The target was the low molecular weight protein-tyrosine-phosphatase ptpB from Bacillota.

Target sequence: MDADDTARAPMAKAILQSKELPWPMEIGSRGLVVLFPQPVNQKVEAVLARNGLSAKDHTTTPLTAEDINDDTLLLVMEDSQREKIREDFPDAPHLQTIAGFLRLAGDIPALYGEPLTEYGKCYEALEFLIEGVLARLKEEEEQ

Starting minibinder sequence: GSEGNSPFIQAMLELIAPENRERIRRIYQRSPEAFEKLMRFLRQLAAAASPEDRREVERLIREFREEYRRRRAQ

Predicted structure:
């Protein structure tokens, strides 16, 4: 989940969808502010393509109350986004930053206005964190 | 160009800060696949980091690799 669902969120979604999942689950991405359906950022697609992935069919999707429930893990890019969602949904049951889910500190920086090299670095950070997310989810299944 | 001061480089350095290293070991040294991803991540971080930070990241690569070998030898 991210501010507008054009960059970090669809990149993370594509990476996660490429991995072996510990059980069947739906994987999606959402934006805090989405006024019109938009395609993924072109630099995101370029980075994904370099890694054998794609988000060509992605259309930006707003976060709604229906996405916030006991069966949905909501991972956000920045702590400020987590705080904003908590203001609107005080009782959101499974809301964390992606790093916070691993009990690590830090935000995934925004990509607006950044060159392609920064998108590549974002991909590496997200892949690192997603491998950690999957490892934790597998641990929970085994219990 | 300004790769050494990238916000993503700084964020990634925070992820591997000393207080996080034990958690990283537990998560990423559980399987050969996870370990390979950790090594790839650290090598890319070292290539993009400042000379000072690169030296520390390269030290971490050696330490994590050595610990991984010990675990596999058991």

All structures and outcomes were computed rather than measured, with each effect estimated by comparing the predicted interfaces of two designs.

## Design 1: E33P

The edit E33P, in helix 3 of the binder, outperformed the starting sequence in silico and provided the new template. The glutamate had made no stable contact with the target, and the proline only grazed target E131. The benefit may therefore have come from removing a negative charge near an acidic residue. Elsewhere, binder N20 gained a hydrogen bond to the backbone of target A105, and binder L15 and I24 met target G106 and L104, respectively. Binder Y28 lost its contact with target E131 and its hydrogen bond to the G132 backbone.

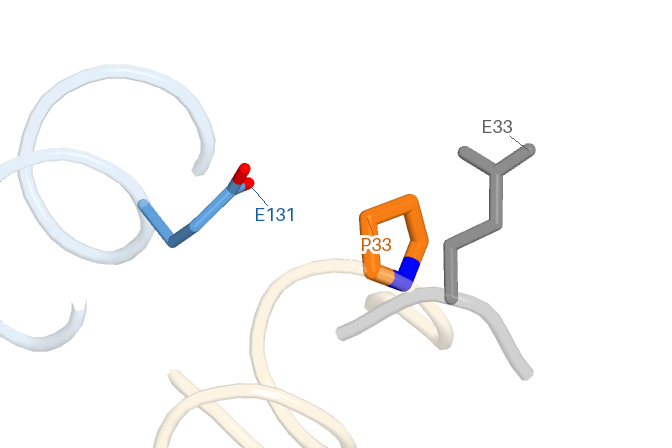
The E33P edit beside target E131, with the old side chain in gray, the new one in orange and the target in blue. These views use one predicted model apiece and draw its polar contacts as dashes; only those that persist from model to model count as bonds in the text.

## Design 2: K37Y

K37Y, also in helix 3, underperformed the template by a wide margin. The lysine had rested against target E127 and E131 and formed a salt bridge with E127, although it lay near the like charge of target K19. The variant could not be placed reliably on the target, possibly because a rigid aromatic ring did not fit where a flexible chain had.

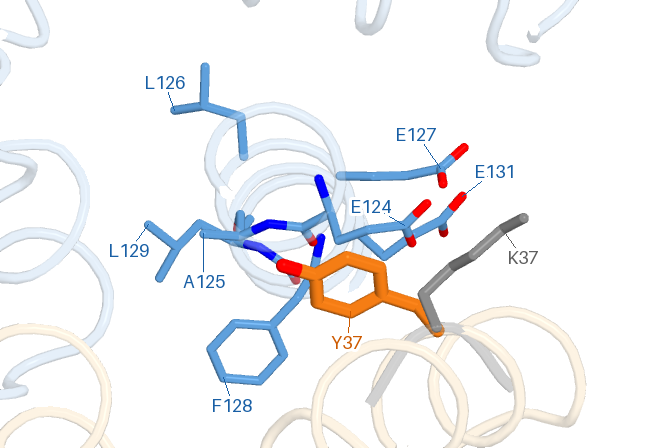
K37Y laid onto the template's pose, with target residues including E127, F128 and E131.

## Design 3: A34N

With A34N in helix 3, the design fell far below the template in silico. The alanine methyl group had sat against target E131, whereas the asparagine variant had no dependable binding mode. A larger, polar side chain may have been hard to accommodate so close to the target helix.

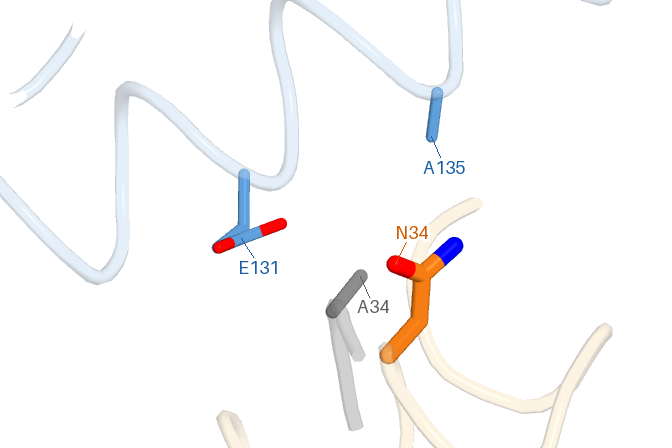
A34N shown with target E131 and A135.

## Design 4: A34H

Histidine at the same position, A34H, also underperformed severely. The alanine's contact with target E131 again gave way to an uncertain complex. Because an amide and an imidazole fared similarly, their added bulk was a plausible common cause, though polarity could also have contributed.

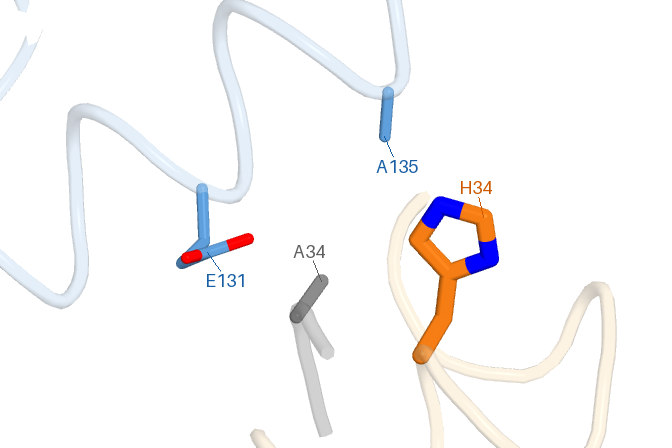
A34H shown with target E131 and A135.

## Design 5: L15S

The helix 1 edit L15S performed far worse than the template in silico. The leucine had lain against G106 in a target loop, and no trustworthy arrangement emerged with serine. A small hydroxyl-bearing residue probably could not supply the nonpolar surface needed to cover this loop or to support the binder's own fold.

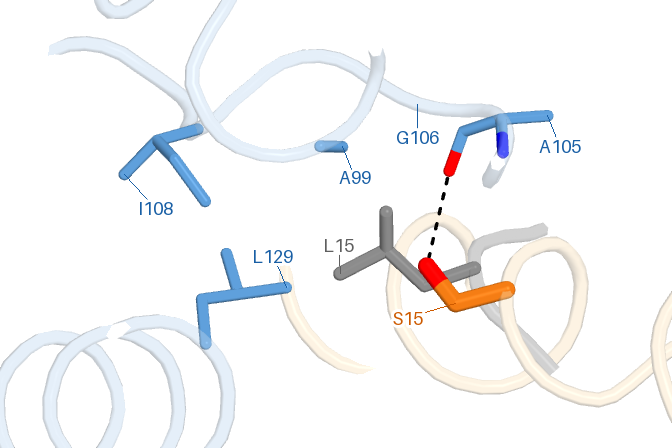
L15S among target A99, A105, G106, I108 and L129.

## Design 6: F41M

F41M, in helix 3, underperformed the template. The phenylalanine had touched both A125 and F128 of the target, but methionine retained only F128, suggesting that a flexible chain covered this hydrophobic patch less well than a flat ring. Other contacts shifted too: binder L15 moved from target G106 to L104, and binder P7 reached target P109. Binder N20 lost its hydrogen bond to target A105, and binder A34 its contact with target E131.

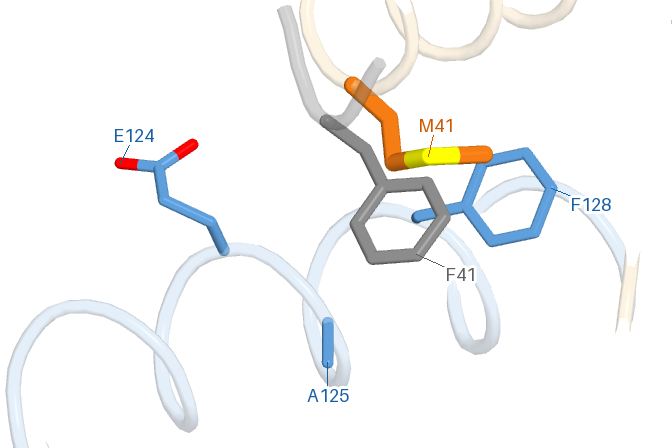
F41M facing target E124, A125 and F128.

## Design 7: L38Y

A large computed loss followed the helix 3 edit L38Y. The leucine had made a hydrophobic contact with target F128, whereas the position of the tyrosine variant on the target remained unresolved. The longer ring and its hydroxyl may have overfilled a space suited to an aliphatic side chain.

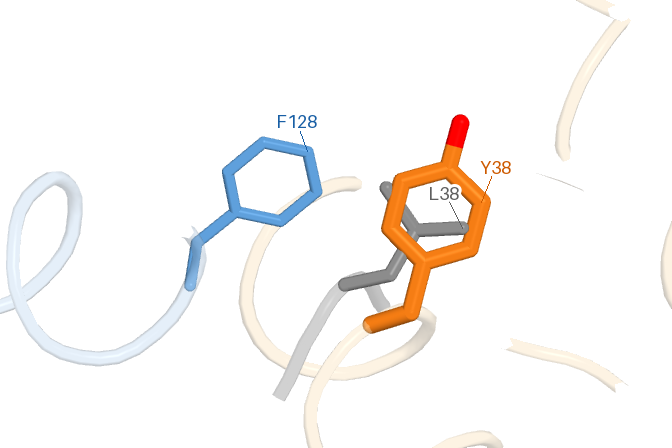
L38Y next to target F128.

## Design 8: K37A

K37A outperformed the template in silico and was carried forward with E33P. Alanine kept the contact with target E131 while giving up the lysine's salt bridge to target E127 and its proximity to target K19. Binder R40 then switched its salt bridge from target E124 to E127, itself coming near K19. Since a positive charge remained there, relief of repulsion was at most a partial explanation. Together with K37Y, the result suggested that a small side chain fitted this position best.

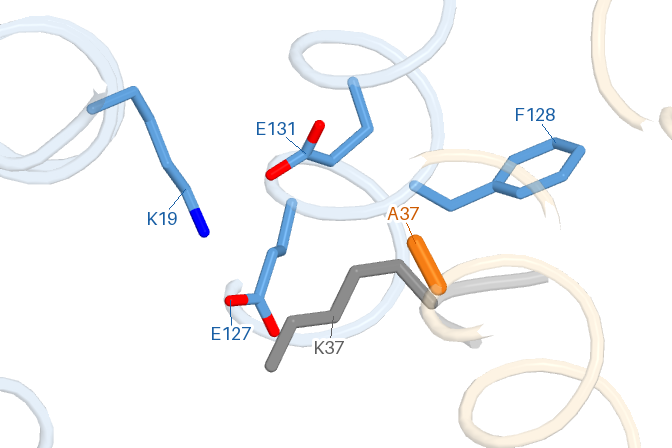
K37A with target K19, E127, F128 and E131.

## Design 9: A34V

On the updated template, A34V underperformed. Alanine had only brushed target E131 and A135 in this background, while valine pressed more fully against E131 and binder A48 gained contact with target K121. More contact thus did not mean a better design. As valine is nonpolar, size was the simplest explanation covering all the replacements of A34.

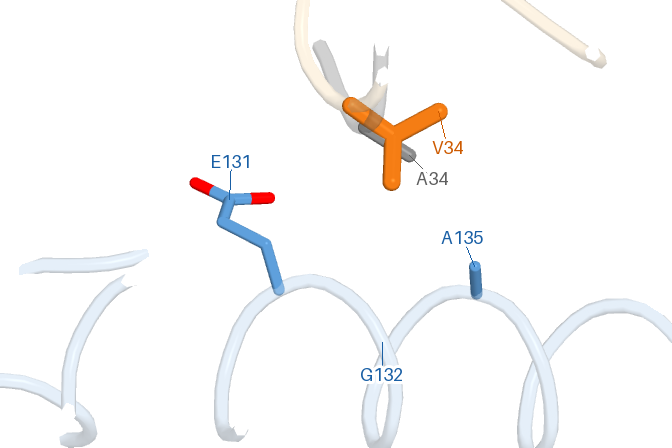
A34V near target E131, G132 and A135.

## Design 10: P33V

P33V performed on a par with the template and was not retained. Valine, like proline, made only marginal contact with target E131. This implied that the earlier gain at this position owed more to the loss of glutamate than to the particular backbone constraint of proline.

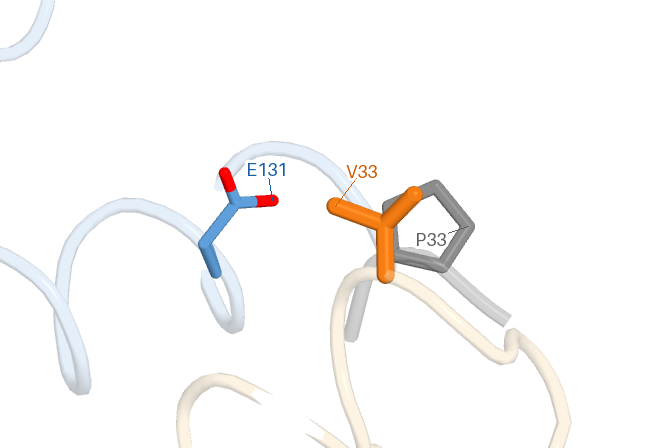
P33V beside target E131.

## Design 11: I9T

The design carrying I9T in helix 1 outperformed the template in silico and replaced it. Isoleucine had made a nonpolar contact with target K121, whereas threonine formed a hydrogen bond to it. A hydroxyl group was plausibly the better partner for the charged end of a lysine. Binder M12 also gained contact with target I108, and binder A48 with target K121, so the hydrogen bond may not have acted alone.

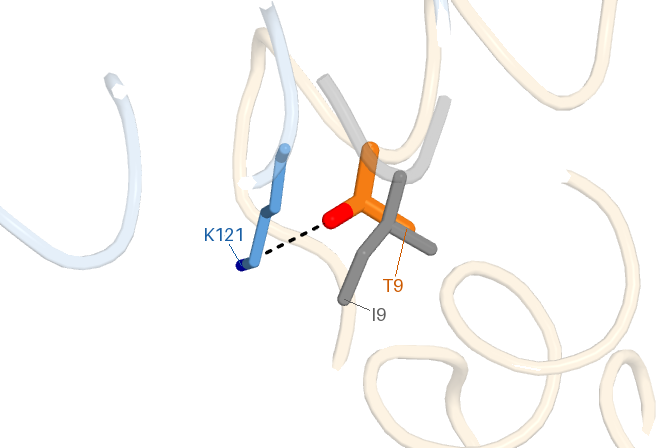
I9T next to target K121.

## Design 12: Q44W

Introducing Q44W into helix 3 gave a design that underperformed the template. Glutamine had lain across target K121 and E124. Tryptophan stayed against E124 and added a hydrogen bond to it, but no longer reached K121. The new bond apparently did not offset the lost contact or the cost of fitting a bulky indole onto a charged surface.

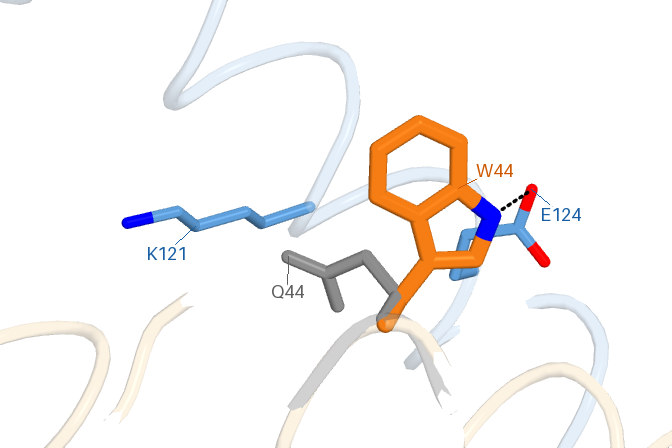
Q44W with target K121 and E124.

## Design 13: Y28F

Y28F, in helix 2, roughly matched the template in silico, and tyrosine was kept. Removing the hydroxyl eliminated the hydrogen bonds to the backbone of target F128 and G132, but the ring still rested on both residues and also met target L102. Either the ring supplied most of this position's contribution, or the added nonpolar contact compensated for the lost bonds.

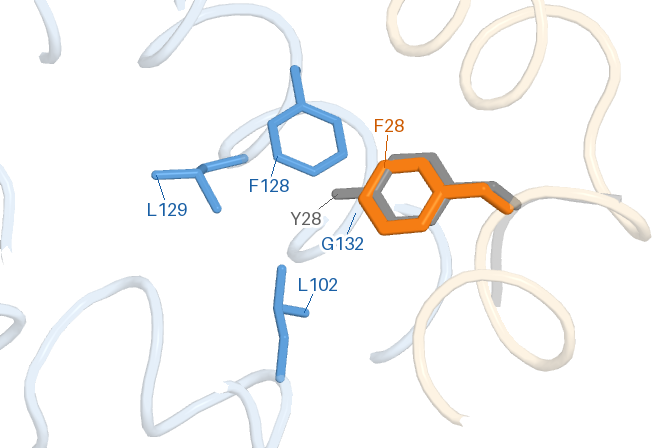
Y28F among target L102, F128, L129 and G132.

## Design 14: S6K

S6K, in the loop before helix 1, neither outperformed nor underperformed the template and was set aside. Serine had formed a hydrogen bond to target E118, whereas lysine lost that bond and placed a positive charge near target K121. Both changes looked unfavorable, so the contacts did not explain the neutral result.

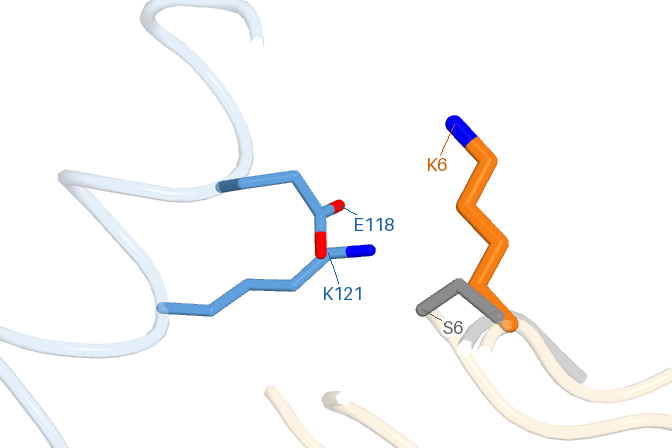
S6K near target E118 and K121.

## Design 15: N20D

The helix 2 edit N20D left computed performance essentially unchanged and was not adopted. Aspartate, similar in shape to asparagine, preserved both the contact with target L104 and the hydrogen bond to the A105 backbone. Binder Q44 gained a hydrogen bond to the backbone of target K121, while binder F8, M12 and A48 lost contact with target L111, I108 and K121, respectively, with no evident net effect.

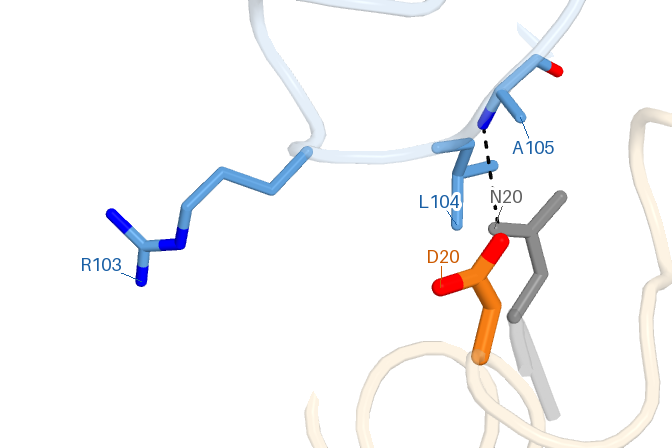
N20D alongside target R103, L104 and A105.

## Design 16: F41V

F41V underperformed the template in silico. Valine remained against target F128 but exchanged the contact with A125 for one with E124. Among other shifts, binder M12 moved from target I108 to A125 and F128, and binder Y28 lost its hydrogen bond to target G132. Both valine and methionine had thus failed to reach A125, supporting the inference that this patch favored the breadth of phenylalanine.

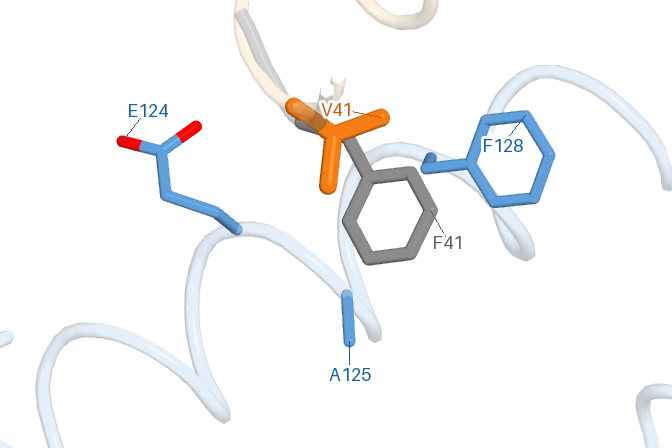
F41V facing target E124, A125 and F128.

## Design 17: P33E

Restoring the starting residue through P33E caused the design to underperform the template. Both side chains made only slight contact with target E131, but with glutamate the neighboring binder residue A34 no longer rested against it. Given that valine had been tolerated, repulsion between the glutamates was the most consistent interpretation.

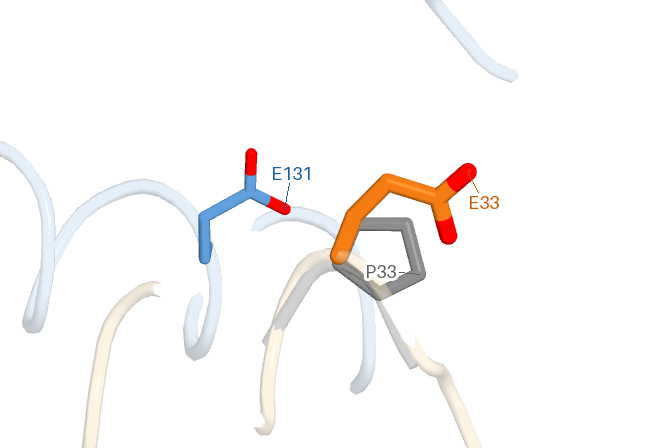
P33E beside target E131.

## The resulting design and its interface

The best design was design 11, which combined I9T, E33P and K37A. It far outperformed the starting sequence in silico, and its interface was predicted with confidence.

Final sequence: GSEGNSPFTQAMLELIAPENRERIRRIYQRSPPAFEALMRFLRQLAAAASPEDRREVERLIREFREEYRRRRAQ

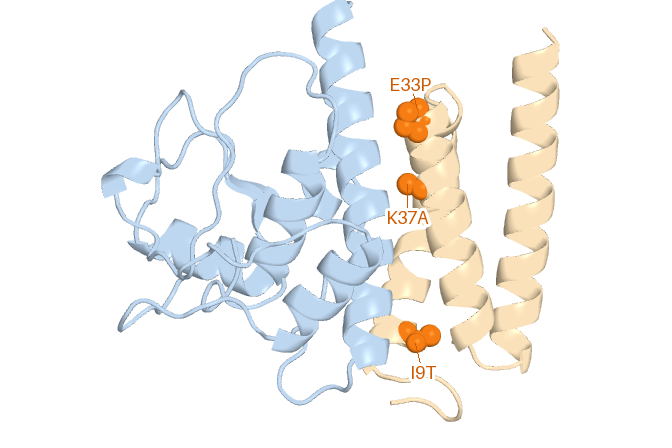
The final complex, with the target in pale blue, the binder in pale orange and the side chains changed by I9T, E33P and K37A as orange spheres.

The predictions favored hydrophobic coverage of the target helix around A125, F128 and G132. On the binder, this meant phenylalanine at 41, leucine at 38 and an aromatic ring at 28, with or without its hydroxyl. The target loop from R103 to L111 was engaged by binder F8, A11, M12, L15, N20, R23 and I24. Of these, only L15 and N20 were varied: leucine was strongly preferred to serine, while asparagine and aspartate served about equally.

Near target K121 and E124, the predictions favored modest polar side chains, namely threonine at binder position 9 and glutamine at 44. Opposite target E127 and E131, they favored alanine at 34 and 37 and an uncharged residue at 33, with binder R40 supplying salt bridges to target E124 and E127 in the final model. They disfavored enlarging A34, placing bulky aromatics at 37, 38 or 44, trimming the hydrophobic side chains at 15 or 41, and setting a glutamate at 33 beside target E131.